Side-chain swaps in an antibody Fv against a Streptomyces protein

The target is an alpha-L-fucosidase C-terminal domain-containing protein from Streptomyces.

Target sequence: MAQLGDDVRFTVRPDKAFYIHSLTRPGAKLTVEAPVPVRAGDRVTMLGHDRPLTWTVSNGALVIDVPEAARRAGRHVWVFEVQWHG

Starting Fv, with its heavy and light chains each numbered sequentially: VH: EVQLVQSGAEVKKPGESLKISCKGSGYSSTSYRIGWVRQMPGKGLEWMGDIFILIDYPTYSEKFKVQVTISADKSISTAYLQWSSLKASDTAMYYCARRKVSVSYYPGGPFDYWGQGTLVTVSS VL: DIVMTQTPLSLSVTPGQPASISCRSSQSLVNSNGYYNLHWYLQKPGQSPQLLIYKVSNRASGVPDRFSGSGSGTDFTLKISRVEAEDVGVYYCSQMYDYPFTFGQGTKVEIK

Predicted structure:
């Protein structure tokens, strides 16, 4: 079986946000392999981390910069909130 | 037991609308994109676009962007491909296929399961 | 758009003999971690395409070991060590590195 699974789950809150749940400590960059509806000025945040994270879109993928403090803030899961603006 | 089941064959006239479906089962659809692939009679495969099911957010090939609408209903694990006005040149086999959405350093995972295809015939 | 070029477009093989299909991309398919986003699909007569090889050289589940993939940069190869009657169909390479995703033209493999 060609399984391409990873330790990531996605959820959505209608009219609010798209959530990425990483069950593995992320590296310095977190890449979501899908186009998502982000626009310039939209906020990306992580639970347990005070400041918004910087991000870019590269090759149709969302790339989130995850500073060391954010990577350390999680224990078993790292939850990222991407602003929903639909 | 992963299955992608497409709606049945269609025979249409130019100018008519059409919406075909691709229903997934045996897996959690919220972590997948569904792609649509056209195969014109006797021709190869063409990627038309795909959709992130969870957020109902499509991406299109520029060739198809103004010709079709891709949408989804995550509550029934179903993706759709829709024409507002069919042309004879839309006669083709249309496949859906799934691709895992992942957070990784391995972008571009394959289409690992495909639907059975929907033959669309457009003629006067 | 990344153009995928397959050669040959048609291949007629005596059963039990090897077959080799070339796929060339118009630009490198490697990501920053050294992995190639190049996949192979087989469409048997009257059937949907099916995944055969992913990320250059990994066989999909249930794919016999007579199939192998190799390559790097822009040049990739699918090999069938001993062609069997069930291997007939059209083979497509595909890149899923950058949008829009694209396929090669297909290589039709027949038994002679």
């Amino acid at each position: 079986m060609a399984q391409l699974g990873d330790d990531v789950r996605f959820t959505v809150r209608p009219d609010k946000a798209f959530y990425i749940h990483s069950l593995t400590r992320p590296g310095a960059k977190l890449t979501v392999e899908a186009p998502v509806p982000v626009r310039a000025g939209d906020r990306v945040t992580m639970l347990g981390h005070d400041r918004p994270l910087t991000w870019t879109v590269s090759n149709g993928a969302l790339v989130i910069d995850v500073p060391e403090a954010a990577r350390r803030a999680g224990r078993h899961v790292w939850v990222f909130e991407v602003q929903w603006h639909g | 037991e992963v299955q992608l089941v497409q709606s049945g064959a269609e025979v249409k006239k130019p100018g008519e609308s059409l919406k075909i479906s691709c229903k997934g089962s045996g897996y959690s659809s919220t972590s997948y994109r569904i792609g649509w692939v056209r195969q014109m009679p006797g021709k190869g495969l063409e990627w038309m676009g795909d959709i992130f099911i969870l957020i109902d957010y499509p991406t299109y090939s520029e060739k198809f962007k103004v010709q079709v609408t891709i949408s989804a209903d995550k509550s029934i694990s179903t993706a759709y491909l829709q024409w507002s006005s069919l042309k004879a040149s839309d006669t083709a086999m249309y496949y859906c296929a799934r691709r895992k959405v992942s957070v990784s350093y391995y972008p571009g995972g394959p289409f690992d399961y495909w639907g059975q295809g929907t033959l669309v015939t457009v003629s006067s | 758009d990344i153009v995928m070029t397959q050669t040959p477009l048609s291949l007629s093989v005596t059963p039990g003999q090897p077959a080799s299909i070339s796929c060339r991309s118009s630009q490198s398919l490697v990501n920053s971690n050294g992995y190639y986003n190049l996949h192979w699909y087989l469409q048997k007569p009257g059937q949907s395409p099916q995944l055969l090889i992913y990320k250059v050289s990994n066989r999909a589940s249930g794919v016999p070991d007579r199939f192998s993939g190799s390559g790097s940069g822009t040049d990739f190869t699918l090999k069938i060590s001993r062609v069997e009657a069930e291997d007939v169909g059209v083979y497509y390479c595909s890149q899923m590195y950058d949008y829009p995703f694209t396929f090669g033209q297909g290589t039709k493999v027949e038994i002679k």

Every structure and outcome here reflects a computed view of the interface, and none is a laboratory measurement.

1. What does heavy I55V/Y105Q/G108R do to the starting design? It is predicted to stabilize the complex and becomes the current lead. In CDR-H3, heavy G108 only grazes target E33, whereas arginine forms a salt bridge with it and hydrogen-bonds to the backbone of target N59. Heavy V55, in CDR-H2, keeps target F18 and W84 but trades V36 for P35, and heavy Q105 makes no lasting contact. The charge pairing plausibly helps, though this variant cannot separate the swaps.

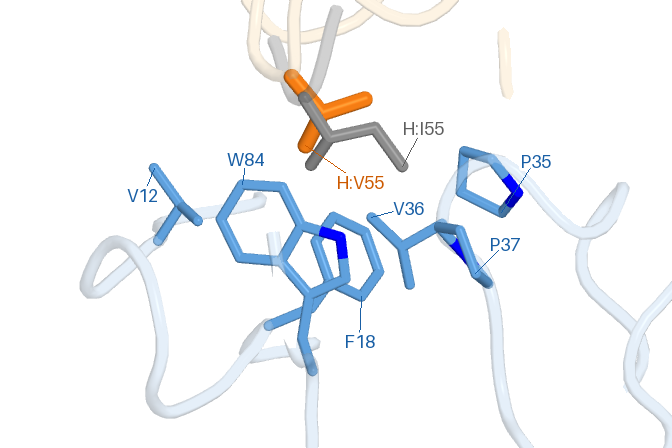
Heavy I55V near target F18, P35, V36 and W84, with the old side chain gray, the new one orange and target residues blue. Here and below, any dashes link polar atoms that lie close in one sampled model; the discussion ignores those that don't recur across predictions.

2. How does heavy L54I fare in CDR-H2? The swap is predicted to destabilize the complex and is dropped. Both isomers rest against target F10, T11 and V12, so the contacts do not explain the difference. Isoleucine branches closer to the backbone, which may fit this strand less well.

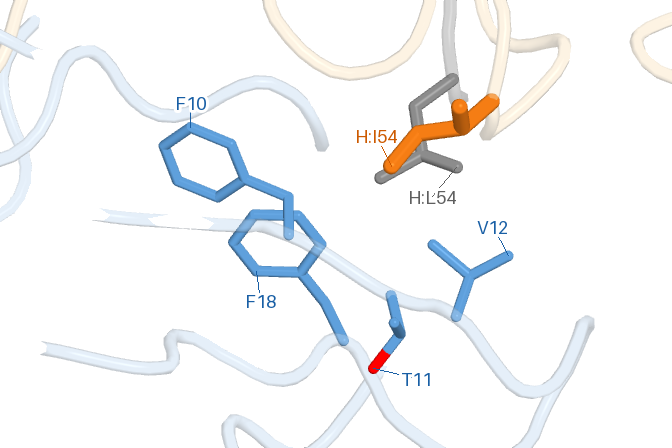
Heavy L54I beside target F10, T11, V12 and F18.

3. What follows from heavy S31Q/R33L/S102A/G109Q? This variant is predicted to stabilize the complex greatly and takes over as the current lead. In CDR-H1, heavy Q31 reaches target R9 and F10 and hydrogen-bonds to the F10 backbone, where serine hardly made contact. Heavy L33 lies against nonpolar target A34 and P35, whereas arginine lay against E33. In CDR-H3, heavy A102 pairs backbones with target E33, and heavy Q109 gains target L4. The pose also shifts, so no single swap earns the credit.

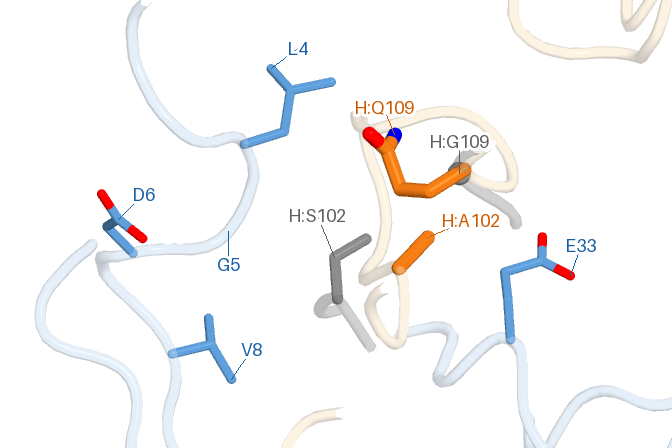
Heavy S102A/G109Q with target L4, G5, D6 and E33.

4. What happens with heavy S104G in CDR-H3? It is predicted to destabilize the complex, so serine stays. Glycine preserves the backbone pairing with target T31 but lacks the hydroxyl that also bonds to that backbone. Losing this bond is a likely cause.

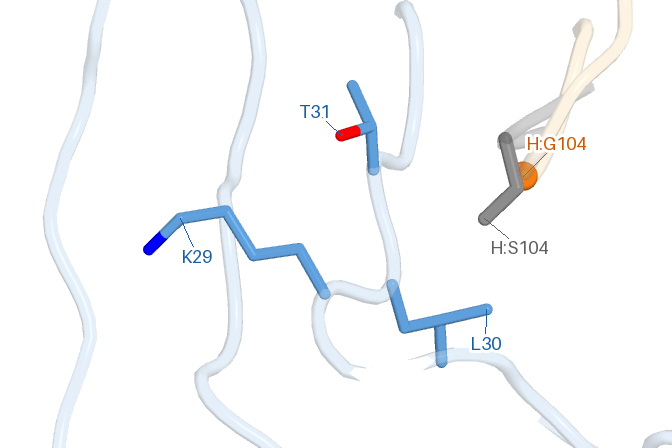
Heavy S104G alongside target K29, L30 and T31.

5. Does heavy R108G change the picture? The reversal is predicted to destabilize the complex and is not kept. Glycine offers a backbone hydrogen bond to target E33, but the salt bridge and the arginine's bond to target N59 disappear. New contacts from heavy P107 and light D98 apparently fall short of compensating. As a lone swap, this supports a contribution from heavy R108 itself.

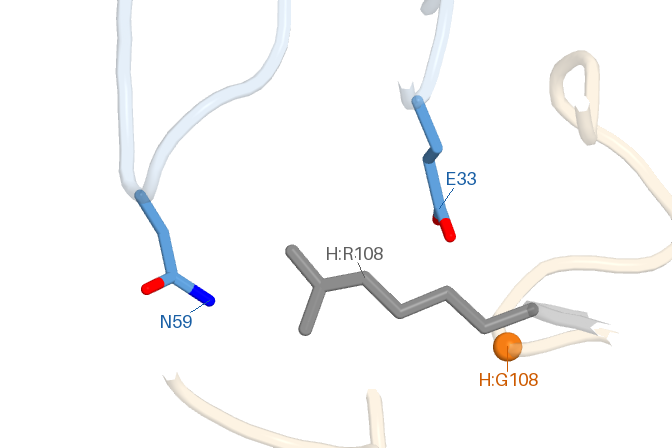
Heavy R108G with target E33 and N59.

6. How does heavy Q31S/L33V/S104M/R108M compare with the current lead? It is predicted to destabilize the complex sharply and is discarded. Heavy S31 loses the bond to target F10, and the shorter heavy V33 keeps target A34 but not P35. Heavy M108 touches target E33 without a charge to pair with it. Heavy M104 gains target P26 and L30 while giving up the side-chain bond to T31. The lost polar contacts may add up.

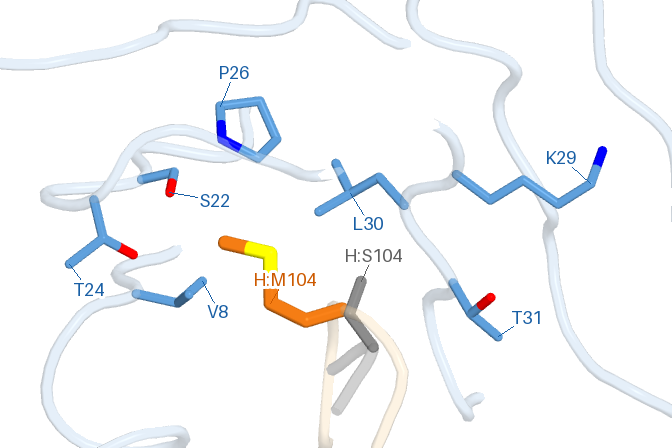
Heavy S104M among target P26, K29, L30 and T31.

7. What comes of heavy Y57W/K100V/A102H? Together the swaps are predicted to destabilize the complex, and the current lead stands. In CDR-H2, heavy W57 covers target P35, V36 and P37 just as tyrosine does. In CDR-H3, heavy V100 forfeits lysine's salt bridge to target D6, while heavy H102 keeps its backbone bond to target E33 but leans on L4 instead. The missing salt bridge is a reasonable suspect, though untested alone.

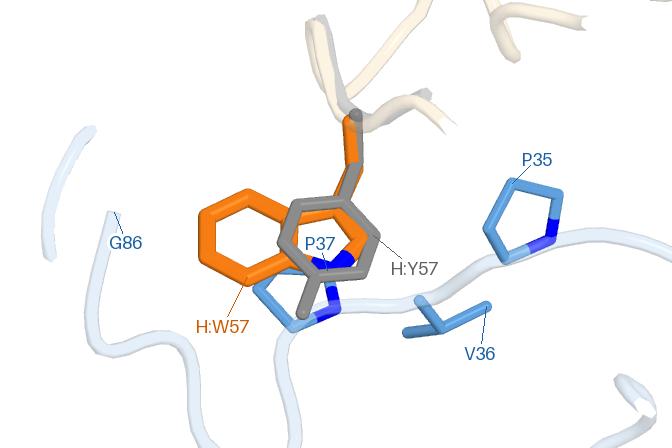
Heavy Y57W over target P35, V36 and P37.

8. What is the effect of heavy L54F? It is predicted to destabilize the complex severely, so leucine remains. The ring still meets target F10, T11 and V12 but misses F18, and heavy Q31 and V103 both lose their hold on target F10. The bulkier side chain probably disturbs its neighbours in a closely fitted hydrophobic patch.

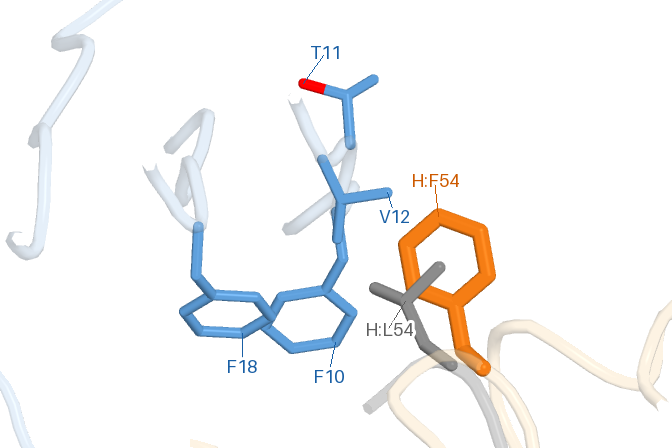
Heavy L54F beside target F10, T11, V12 and F18.

9. Where does heavy Q31M/L33T/S104Y leave the design? The variant is predicted to destabilize the complex and is set aside. Heavy M31 touches target F10 but has no amide to bond to its backbone, and the smaller, more polar heavy T33 scarcely reaches target A34 and P35. Heavy Y104 gains target V8, P26 and L30 and a hydrogen bond to S22, yet loses serine's side-chain bond to T31. Its broader reach seemingly does not offset the combined losses.

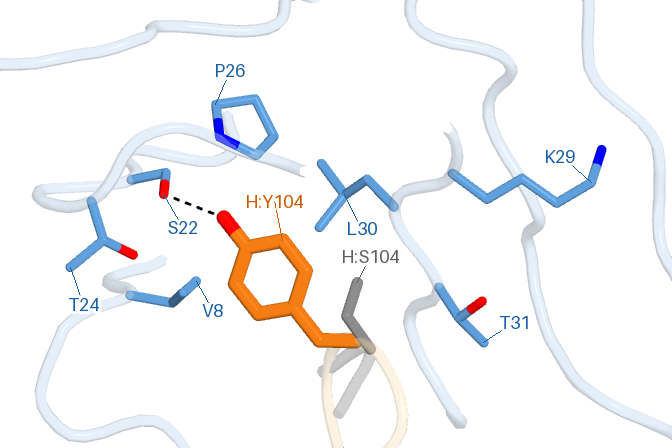
Heavy S104Y among target V8, S22, P26, L30 and T31.

10. What about heavy Q109I? This swap is predicted to stabilize the complex and joins the current lead. Both side chains sit against target L4, so the contacts alone give no reason. A nonpolar isoleucine may simply suit that leucine better than a polar amide does.

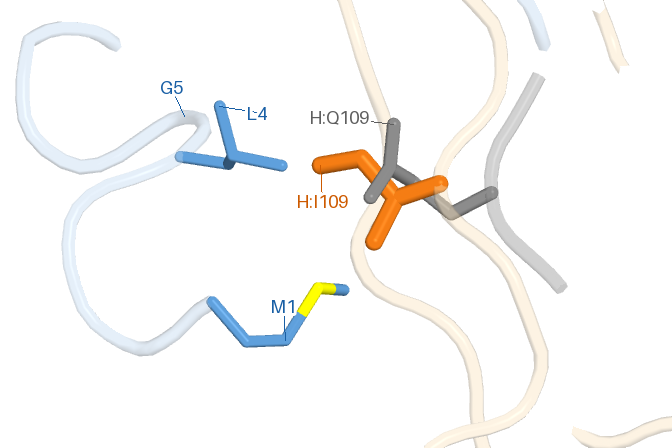
Heavy Q109I near target M1, L4 and G5.

11. How does heavy L33K/I53P/A102S/I109Q turn out? It is predicted to destabilize the complex strongly and is not carried forward. Heavy K33 exchanges contact with target A34 and P35 for a salt bridge and hydrogen bond to E33. Heavy S102 retains only the backbone pairing with target E33, and heavy Q109 lets go of target L4. Heavy position 53 has no stable contact either way, though proline could reshape CDR-H2. Here, added charge pairing does not appear to make up for lost nonpolar contact.

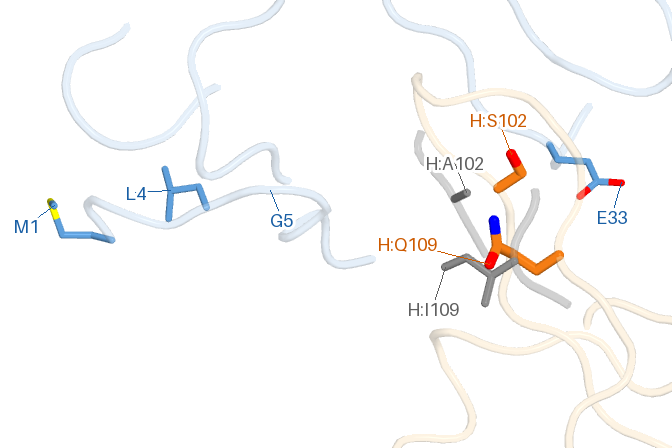
Heavy A102S/I109Q with target M1, L4, G5 and E33.

12. What does light Y99N do in CDR-L3? It is predicted to leave the complex about as stable as before, and the current lead keeps tyrosine. The ring rests on target N59 and G60, while asparagine only brushes N59, and light D98 gains a hydrogen bond to that same target residue. Either the ring contributes little or the new bond compensates.

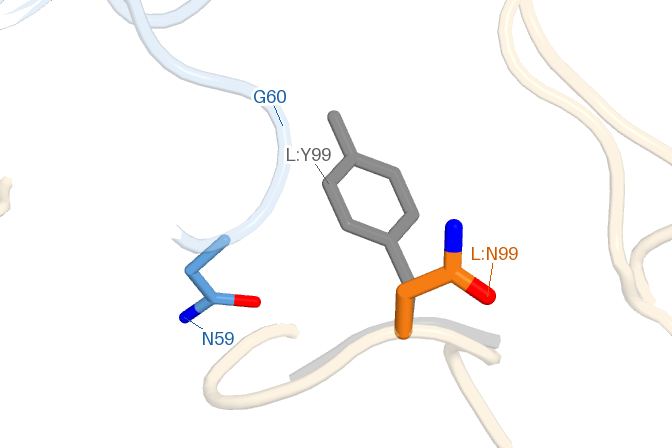
Light Y99N next to target N59 and G60.

13. What results from heavy F52W/L54V/P110V? The combination is predicted to destabilize the complex greatly and is rejected. In CDR-H2, heavy W52 keeps most of phenylalanine's partners but loses target P35, and heavy V54 withdraws from target F10, T11 and F18, just skimming V12. In CDR-H3, heavy V110 loses target M1. The pose shifts too, suggesting that the resized side chains fit the hydrophobic surface poorly, though their separate effects are unknown.

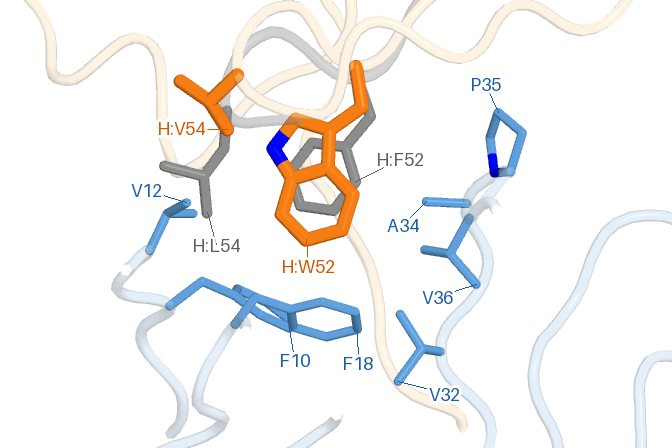
Heavy F52W/L54V facing target F10, V12, F18, A34, P35 and V36.

14. How does the complex respond to heavy Q31S/V55I/R108G/I109G? These returns to starting residues are predicted to destabilize it severely, leaving the current lead in place. Heavy I55 adds target V12, but heavy S31 loses target R9 and the backbone bond to F10. The glycines at heavy 108 and 109 give up target E33, N59 and L4. The result agrees with the single swaps at those two positions.

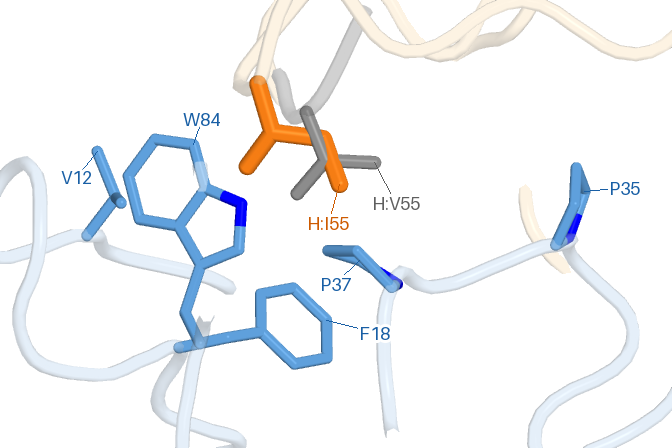
Heavy V55I near target V12, F18, P37 and W84.

15. What happens with heavy F52Y/Y57D/T59N/R99Y? The variant is predicted to destabilize the complex sharply and is not adopted. No reliable pose emerges, so its contacts cannot explain the outcome. In the current lead, heavy F52 and Y57 together cover target F10, F18 and A34 through P37, while heavy T59 and R99 are peripheral. Adding polarity and charge over that nonpolar surface may be costly.

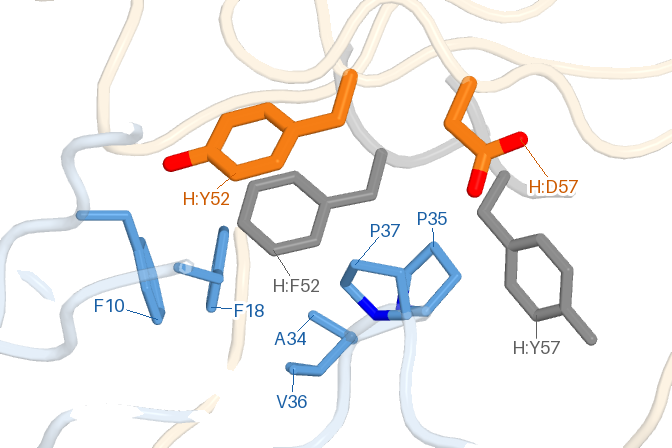
Heavy F52Y/Y57D with target F10, F18 and A34 through P37.

The best design overall is variant 10, which carries heavy S31Q/R33L/I55V/S102A/Y105Q/G108R/G109I and is predicted to form a far more stable complex than the starting Fv.

Final sequence: VH: EVQLVQSGAEVKKPGESLKISCKGSGYSSTQYLIGWVRQMPGKGLEWMGDIFILVDYPTYSEKFKVQVTISADKSISTAYLQWSSLKASDTAMYYCARRKVAVSQYPRIPFDYWGQGTLVTVSS VL: DIVMTQTPLSLSVTPGQPASISCRSSQSLVNSNGYYNLHWYLQKPGQSPQLLIYKVSNRASGVPDRFSGSGSGTDFTLKISRVEAEDVGVYYCSQMYDYPFTFGQGTKVEIK

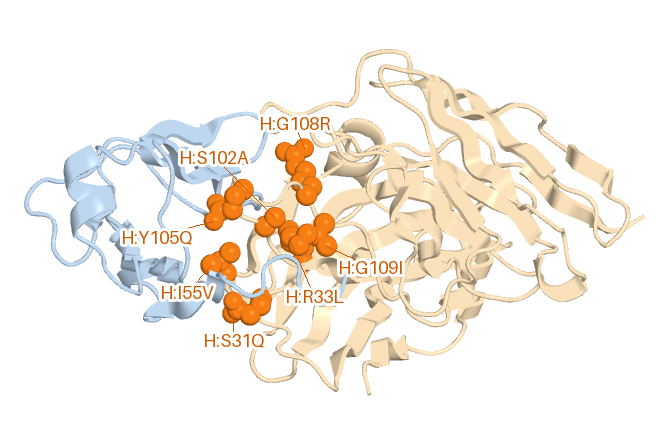
The whole final complex, with the target pale blue, the binder pale orange and side chains that differ from the start as orange spheres.

For this target, the predictions favor a closely fitted hydrophobic surface, supplied by heavy L33, F52, L54, V55, Y57, V101 and V103, over target F10, V12, F18 and A34 through P37. Leucine is preferred at heavy 54, and isoleucine beats glutamine at heavy 109, against target L4.

Around that surface, they favor arginine at heavy 108 for target E33 and N59, and serine's small hydroxyl at heavy 104, with heavy 102 and 104 pairing backbones with target E33 and T31. An amide at heavy 31 for the target F10 backbone, leucine at heavy 33 and a positive charge at heavy 100 for target D6 also look useful, though the evidence comes only from combined swaps. Light 99 tolerates asparagine.

The predictions argue against isoleucine or phenylalanine at heavy 54, glycine at heavy 104 or 108 and, less certainly, more polar or charged residues at heavy 33, 52 and 57.